# Side-chain substitutions in a minibinder against a DUF6968 family protein

A protein surface that mixes nonpolar groups with charged and polar ones poses a double problem: a binder must cover the former while compensating the latter for any water it displaces. The target here, a DUF6968 family protein from Steroidobacteraceae, presents such a mixture across strands, helices and loops, and its partner is a helical minibinder of 77 residues. All structures are predicted, and the verdicts on binding are computed from them rather than measured.

Target sequence: MLNRTFSYIDMNNDCHNVVAIIDAPKKLELPLNAPPGQPGAYACDFRVNGADLDIKGSAFGVDEFHAVLGAFRDLRLQLDALGDRIKFLDIAGWTGIPRMVTLGDSIEVQRRIEAVLDNEHKKRQDELTARRLAAESKEKR

Starting binder sequence: SEKYIAIARKQVDELESGKVPREDFLADSSAFYLLLDVKYVLESKEDKGEASKKEKKLLKSATKVLKAMREQNPMFN

Each mutant is made from, and compared with, the baseline: the best design so far, initially the starting binder.

## p.Tyr33Asn

Here p.Tyr33Asn is examined, and predicted binding is diminished by it. Tyr33, in the binder's third helix, lies against target Ala41, Phe60, Gly61, Val62 and His66. The mutant cannot be placed reliably on the target, plausibly because a short, polar amide covers this largely nonpolar patch poorly. Tyrosine stays in the baseline.

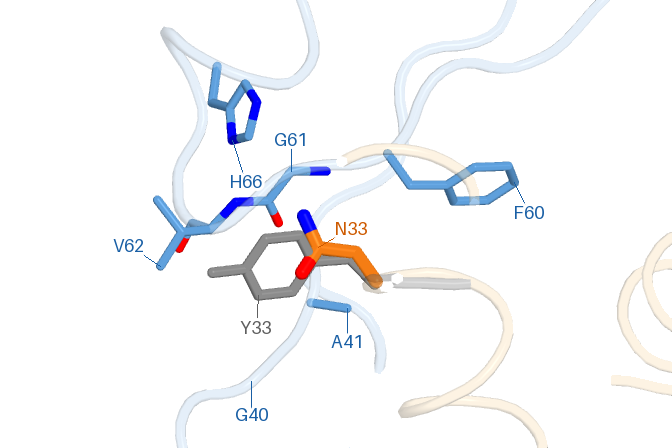
The p.Tyr33Asn substitution is overlaid on the baseline pose near target Ala41, Phe60, Val62 and His66, with the old side chain gray, the new one orange and target residues blue. In every panel, a dashed line is a polar contact in that particular model; a bond that most other predictions lack is treated as absent in the text.

## p.Ile7Glu and p.Leu36Phe

Under p.Ile7Glu and p.Leu36Phe, predicted affinity goes down. Binder Ile7, in the first helix, only grazes target Ser58, and binder Leu36, in the third, only grazes target Pro39. These marginal contacts do not explain the loss, and the mutant yields no dependable bound model. Neither substitution is kept.

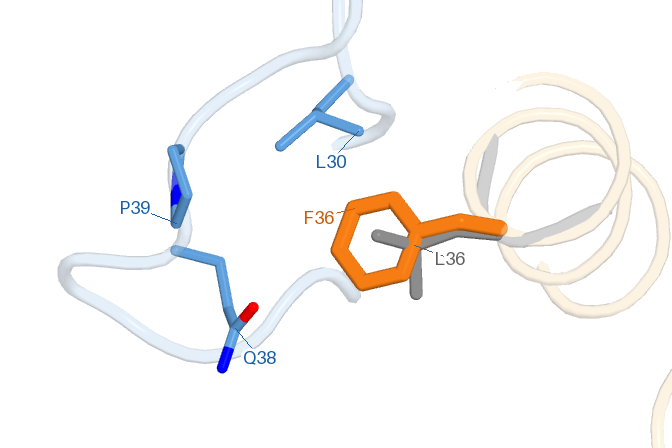
The p.Leu36Phe substitution appears with target Leu30, Gln38 and Pro39.

## p.Tyr4Asp

Where p.Tyr4Asp is made, computed affinity slips. Tyr4, in the binder's first helix, hydrogen-bonds to target Lys26 and rests against that residue, Leu28, Ala43 and Phe60. The mutant's placement is uncertain, but a carboxylate would probably be costly to desolvate beside these mostly nonpolar groups. The baseline stands.

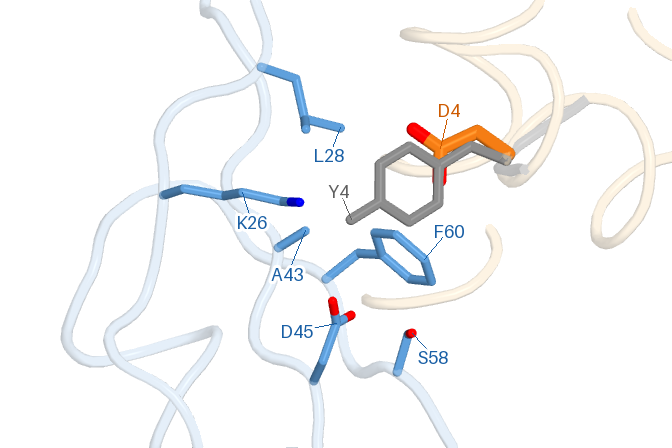
The p.Tyr4Asp substitution is overlaid on the baseline pose beside target Lys26, Leu28, Ala43 and Phe60.

## p.Lys3Arg and p.Met75Gly

The mutant carrying p.Lys3Arg and p.Met75Gly looks like a step backward in the predictions. Binder Lys3, in the first helix, forms a salt bridge with target Asp45, while the binder's loop residue Met75 brushes target Asp105, Ser106 and Ile107. Arginine preserves the charge in a different shape, and glycine may loosen the loop. Without a credible model of the complex, the cause remains open, and both are discarded.

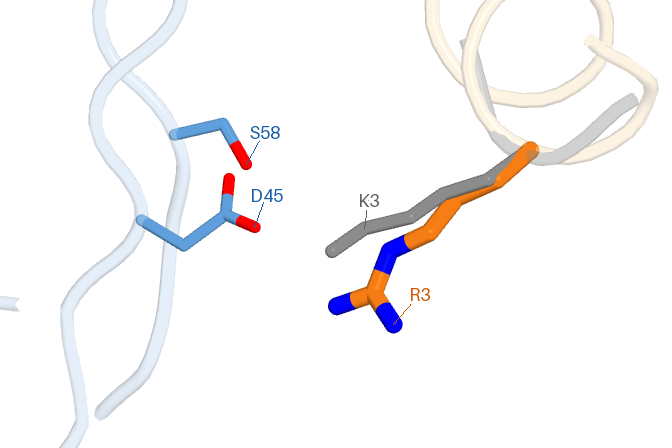
The p.Lys3Arg substitution is overlaid on the baseline pose near target Asp45 and Ser58.

## p.Asp47Gln

The p.Asp47Gln form of the binder is predicted to grip the target about as tightly as the baseline. Either side chain at this third-helix position scarcely reaches target Asn33, suggesting that the charge matters little here. The baseline retains aspartate.

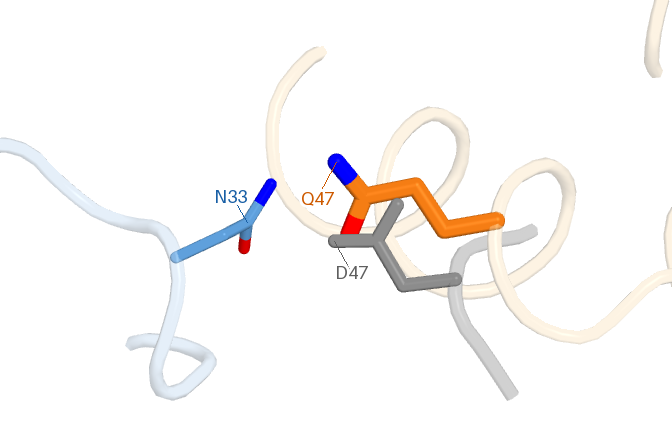
The p.Asp47Gln substitution appears beside target Asn33.

## p.Leu34Tyr, p.Glu43Arg and p.Met75Phe

Here p.Leu34Tyr, p.Glu43Arg and p.Met75Phe are examined together, and modelled binding is diminished. In the binder's third helix, Leu34 sits against target Phe60 and Glu43 skims target Asn33; binder Met75 lies at the edge of target residues 105 to 107. Two bulky rings and a charge reversal arrive at once, and no trustworthy bound arrangement emerges to distinguish their effects. None is carried forward.

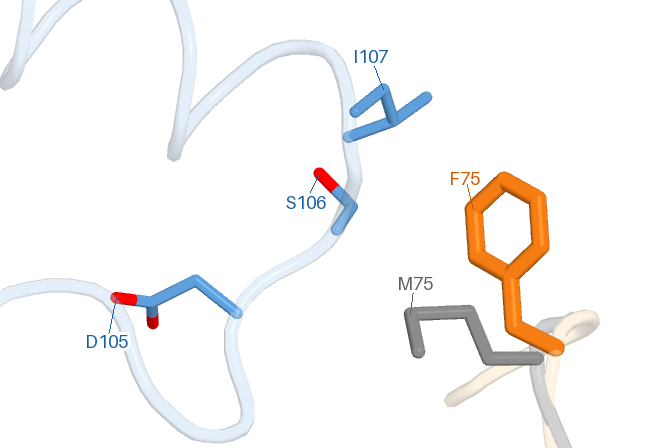
The p.Met75Phe substitution is overlaid on the baseline pose near target Asp105, Ser106 and Ile107.

## p.Lys3His, p.Leu34Trp and p.Glu43Tyr

Under p.Lys3His, p.Leu34Trp and p.Glu43Tyr, expected affinity goes down. Histidine, being mostly neutral, probably weakens the salt bridge to target Asp45, and tryptophan may crowd target Phe60, where leucine fits. Binder Glu43 has only a glancing contact with target Asn33 to lose. These readings are tentative because the mutant has no reliable placement, and the baseline is unchanged.

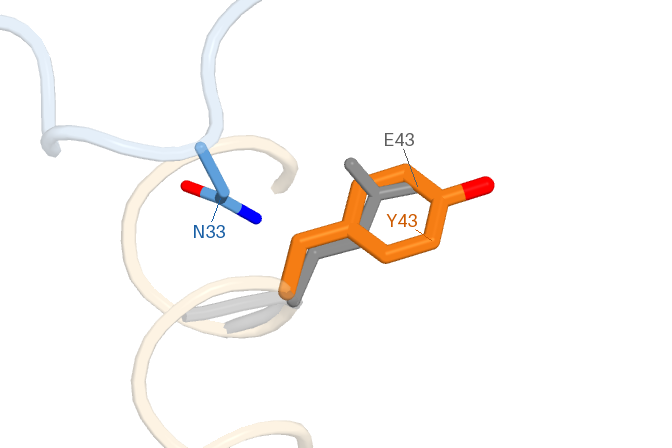
The p.Glu43Tyr substitution is overlaid on the baseline pose beside target Asn33.

## p.Asp37Phe

Where p.Asp37Phe is made, predicted affinity climbs steeply. Asp37, in the binder's third helix, holds a charged group against target Leu28, whereas phenylalanine contacts both Leu28 and Leu30 of that target loop. The likely benefit is twofold: a carboxylate no longer has to shed water beside hydrocarbon, and the ring buries more nonpolar surface. This mutant becomes the baseline.

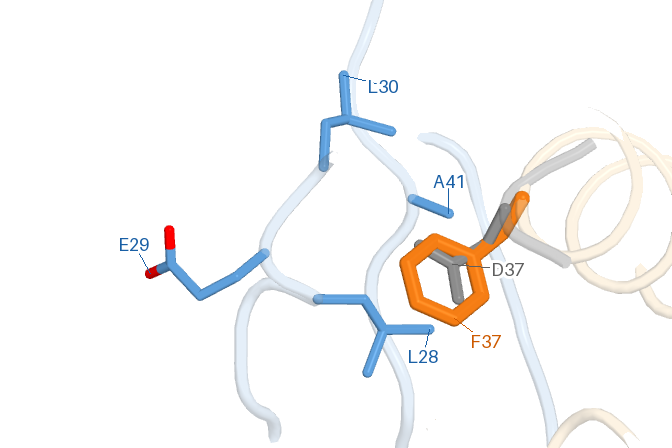
The p.Asp37Phe substitution appears with target Leu28, Glu29, Leu30 and Ala41.

## p.Ala27Gly and p.Phe37Tyr

The mutant combining p.Ala27Gly and p.Phe37Tyr looks essentially neutral by computation. Binder position 27, in the second helix, remains on the fringe of target Gly104 and now also grazes target Asp105. Binder Tyr37 keeps the contact with target Leu28 but loses that with Leu30. Another aromatic ring thus seems tolerable, at least in this pairing, but neither substitution is adopted.

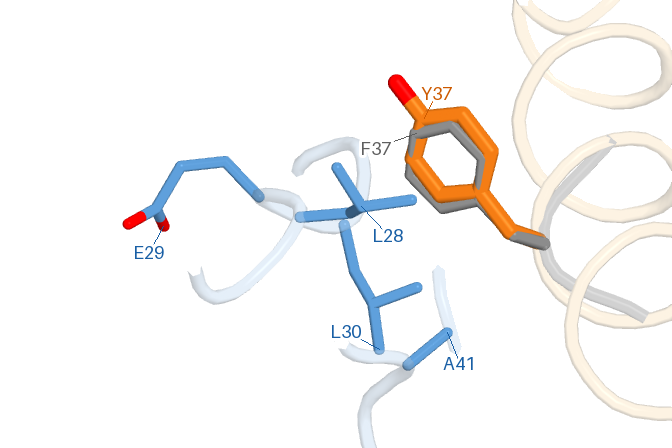
The p.Phe37Tyr substitution appears with target Leu28, Leu30 and Ala41.

## p.Tyr4Asp, p.Phe37Gly and p.Asp47His

The form bearing p.Tyr4Asp, p.Phe37Gly and p.Asp47His is predicted to grip the target far less tightly. It loses both binder rings that cover target Leu28, along with the aspartate that, in this baseline, hydrogen-bonds to target Asn33. No convincing complex is obtained. Lost nonpolar coverage is a likely cause, consistent with the single substitutions at binder positions 4 and 37, and the mutant is rejected.

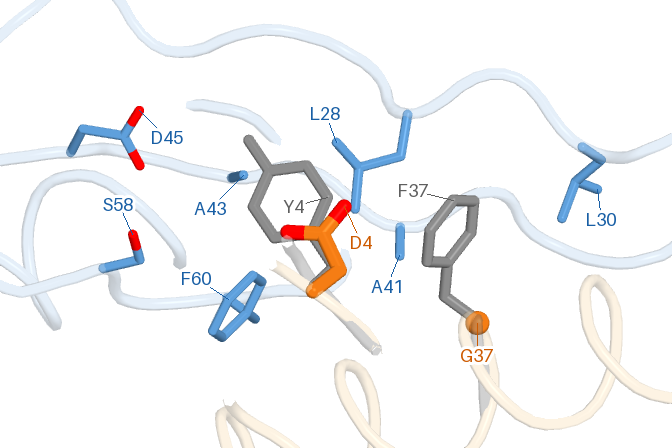
The p.Tyr4Asp and p.Phe37Gly substitutions are overlaid on the baseline pose near target Leu28, Leu30 and Phe60.

## p.Phe37Leu and p.Asn73His

Here p.Phe37Leu and p.Asn73His are examined, and predicted binding is reduced. Binder Leu37 reaches target Leu28 but not Leu30, while His73, in a binder loop, gives up faint contacts with target Gly104 and Ser106. Binder Asp47 also loses its hydrogen bond to target Asn33. New contacts from binder Ser30 and Tyr40 to target Phe60 and Ala34, respectively, apparently fail to compensate. Leucine may be too small, although its effect is not isolated. The baseline stands.

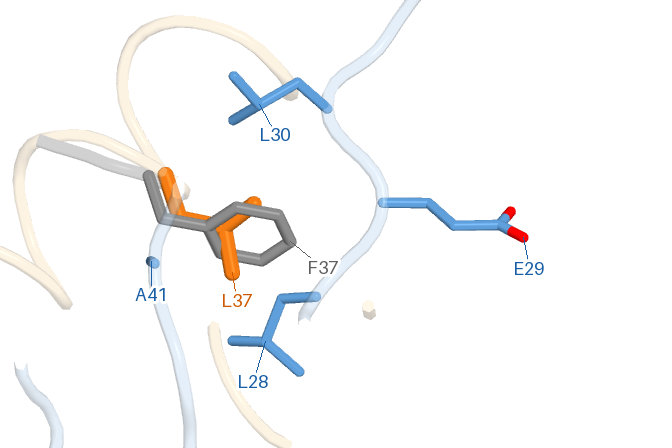
The p.Phe37Leu substitution appears with target Leu28, Leu30 and Ala41.

## p.Asp28Pro, p.Leu34Lys and p.Ser44Glu

Under p.Asp28Pro, p.Leu34Lys and p.Ser44Glu, computed affinity falls sharply. Proline removes the salt bridge between the binder's loop residue Asp28 and target Arg73. Binder Lys34 still meets target Phe60 and adds a hydrogen bond to the target's Ser58 backbone. Binder Glu44, in the third helix, stays against target Pro31 but lacks serine's bond to target Asn33.

Elsewhere, binder Lys3 approaches the like-charged target Lys26. Poorer electrostatics may therefore contribute, though no single substitution can be blamed. All three are discarded.

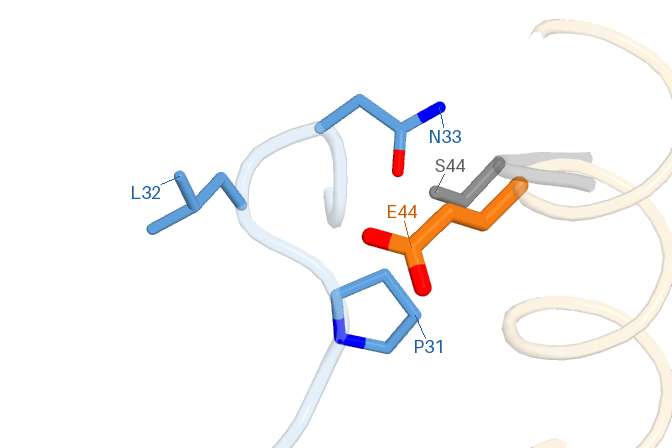
The p.Ser44Glu substitution appears with target Pro31, Leu32 and Asn33.

## p.Leu34Arg

Where p.Leu34Arg is made, modelled affinity slips. Like lysine, arginine maintains contact with target Phe60 and hydrogen-bonds to the target's Ser58 backbone, and binder Lys3 again lies near target Lys26. Binder Tyr4 also gains a bond to target Asp45. The added hydrogen bonds may be outweighed by repulsion and by the cost of partly burying a charge. Leucine is retained.

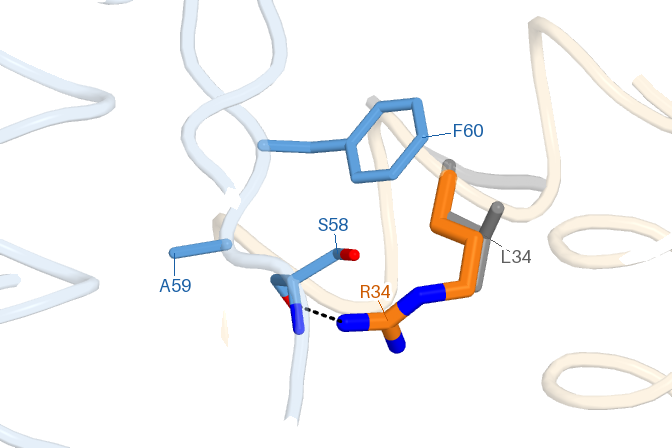
The p.Leu34Arg substitution appears with target Ser58, Ala59 and Phe60.

## p.Tyr4Pro, p.Tyr33Ile and p.Ser44Asp

The mutant with p.Tyr4Pro, p.Tyr33Ile and p.Ser44Asp looks like an improvement in the predictions. Binder Ile33 keeps tyrosine's contacts with target Phe60, Gly61 and Val62, exchanging His66 for Ala41. Binder Pro4 loses the hydrogen bond to target Lys26 and only skims target Leu28 and Phe60. Binder Asp44 stays against target Pro31, but binder positions 44 and 47 both lose their bonds to target Asn33.

Meanwhile, binder Phe37 gains target Glu29 and Ala41, and binder Tyr40 gains target Ala34. A compact, branched isoleucine may let the third helix settle more closely, but the credit belongs to the set, which enters the baseline whole.

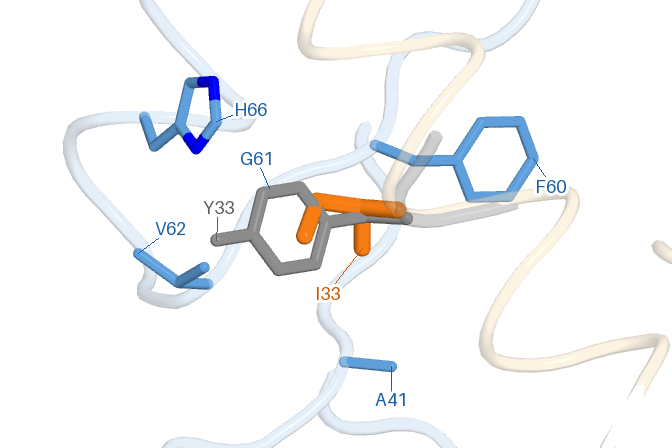
The p.Tyr33Ile substitution appears with target Ala41, Phe60, Gly61, Val62 and His66.

## p.Ser29Asp, p.Phe37Leu and p.Tyr40Asn

The form carrying p.Ser29Asp, p.Phe37Leu and p.Tyr40Asn, all in the third helix, is expected to grip much less tightly. Binder Asp29 preserves serine's hydrogen bond to target His66 and adds contacts that include a salt bridge to target Arg73. However, binder Leu37 loses target Glu29 and Leu30. Binder Tyr40 spans target Pro31, Ala34, Pro35 and Gln38, of which asparagine retains only Pro31. Uncovering this target loop probably costs more than the new ion pair supplies, and the baseline is kept.

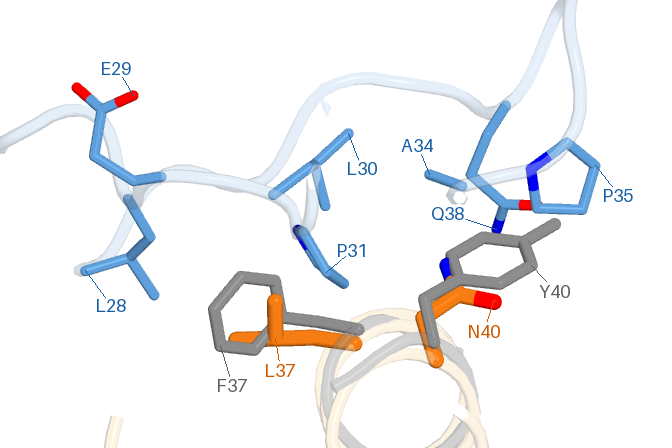
The p.Tyr40Asn and p.Phe37Leu substitutions appear with target Leu28, Leu30, Pro31, Pro35 and Gln38.

## p.Pro4Val and p.Tyr40Lys

Here p.Pro4Val and p.Tyr40Lys are examined, and computed binding is diminished. Valine makes fuller contact with target Leu28 and Phe60. Lysine stays against target Gln38 and bonds to the target's Pro39 backbone, but abandons target Pro31, Ala34 and Pro35. Aromatic faces pair well with proline rings, so losing tyrosine is a plausible, though unisolated, cause. Neither substitution is kept.

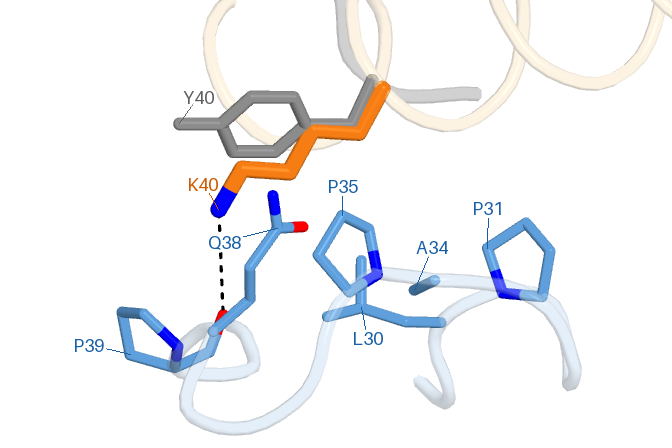
The p.Tyr40Lys substitution appears with target Pro31, Ala34, Pro35, Gln38 and Pro39.

## p.Ala27Asn and p.Ser30Asn

Under p.Ala27Asn and p.Ser30Asn, predicted affinity goes up. Ser30, in the binder's third helix, hydrogen-bonds to the backbone of target Phe60. Asparagine keeps this bond and also lies against target His66, bonding to both its backbone and its side chain. Binder Asn27 remains peripheral, near target Gly104 and Asp105. The longer reach of an amide that both donates and accepts hydrogen bonds makes position 30 the likelier contributor, although neither substitution is tested alone. Both join the baseline.

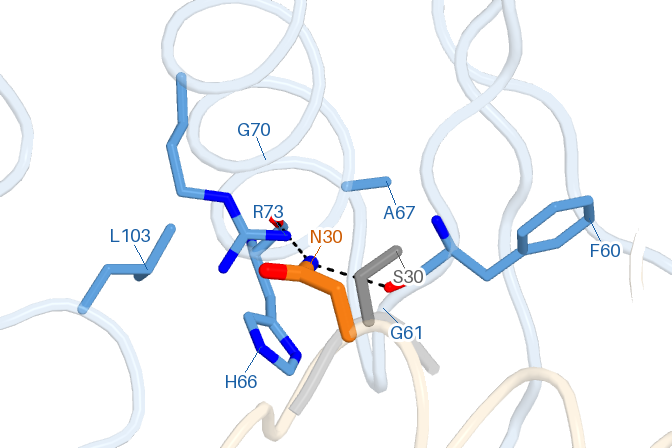
The p.Ser30Asn substitution appears with target Phe60, Gly61, His66 and Ala67.

## p.Ser29Arg

Where p.Ser29Arg is made, expected affinity drops steeply. Arginine touches target His66 but forfeits serine's hydrogen bond to it, and a new bond between binder Asn73 and target Asp105 apparently cannot compensate. Because aspartate at this position can reach target Arg73, a bulky cation may also meet repulsion there. Serine is retained.

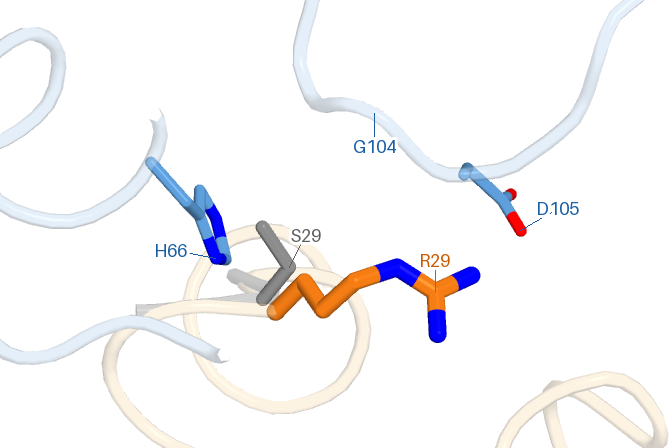
The p.Ser29Arg substitution appears with target His66, Gly104 and Asp105.

## p.Ile33Arg and p.Leu34Met

The mutant pairing p.Ile33Arg with p.Leu34Met looks like a step backward by computation. Binder Arg33 still meets target Phe60, Gly61 and Val62 but loses Ala41, while methionine preserves leucine's contact with target Phe60. A charged group probably suits this nonpolar patch poorly, echoing asparagine at binder position 33, though methionine may share responsibility. Neither is adopted.

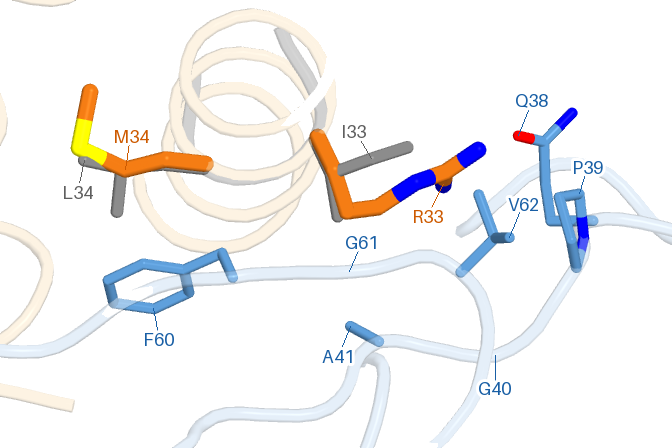
The p.Ile33Arg and p.Leu34Met substitutions appear with target Ala41, Phe60, Gly61 and Val62.

## The accumulated substitutions

The best design carries p.Tyr4Pro, p.Ala27Asn, p.Ser30Asn, p.Tyr33Ile, p.Asp37Phe and p.Ser44Asp. It is predicted to bind far better than the starting binder, and its interface is modelled with confidence.

Final binder sequence: SEKPIAIARKQVDELESGKVPREDFLNDSNAFILLLFVKYVLEDKEDKGEASKKEKKLLKSATKVLKAMREQNPMFN

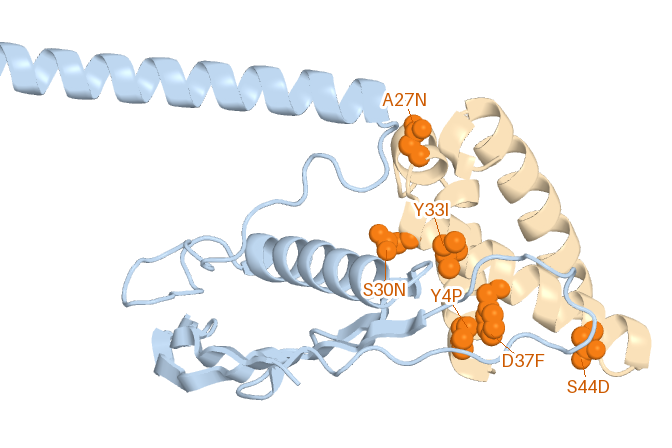
The whole final complex shows the target in pale blue, the binder in pale orange and side chains that differ from the start as orange spheres.

The predictions favor a nonpolar face on the binder's third helix. The clearest preference is for an aromatic ring at binder position 37, where phenylalanine covers target Leu28, Leu30 and Ala41. Alongside it, binder Ile33 and Leu34 supply aliphatic contacts around target Phe60, and binder Tyr40 lies across target Pro31, Pro35 and Gln38. Binder Pro4 and Ile7 add coverage of target Phe60, as binder Val41 and Asp44 do for target Pro31.

Around this face, the models favor short polar side chains: binder Ser29 and Asn30 hydrogen-bond to target His66, and Asn30 also to the target's Phe60 backbone. Salt bridges persist from binder Lys3 to target Asp45 and from binder Asp28 to target Arg73.

On the binder, the predictions disfavor aspartate at 4 or 37, asparagine at 33 and arginine at 29 or 34. Combined substitutions argue, less directly, against giving up the rings at 37 and 40. An extra hydrogen bond or salt bridge appears worthwhile only when the nonpolar face is preserved.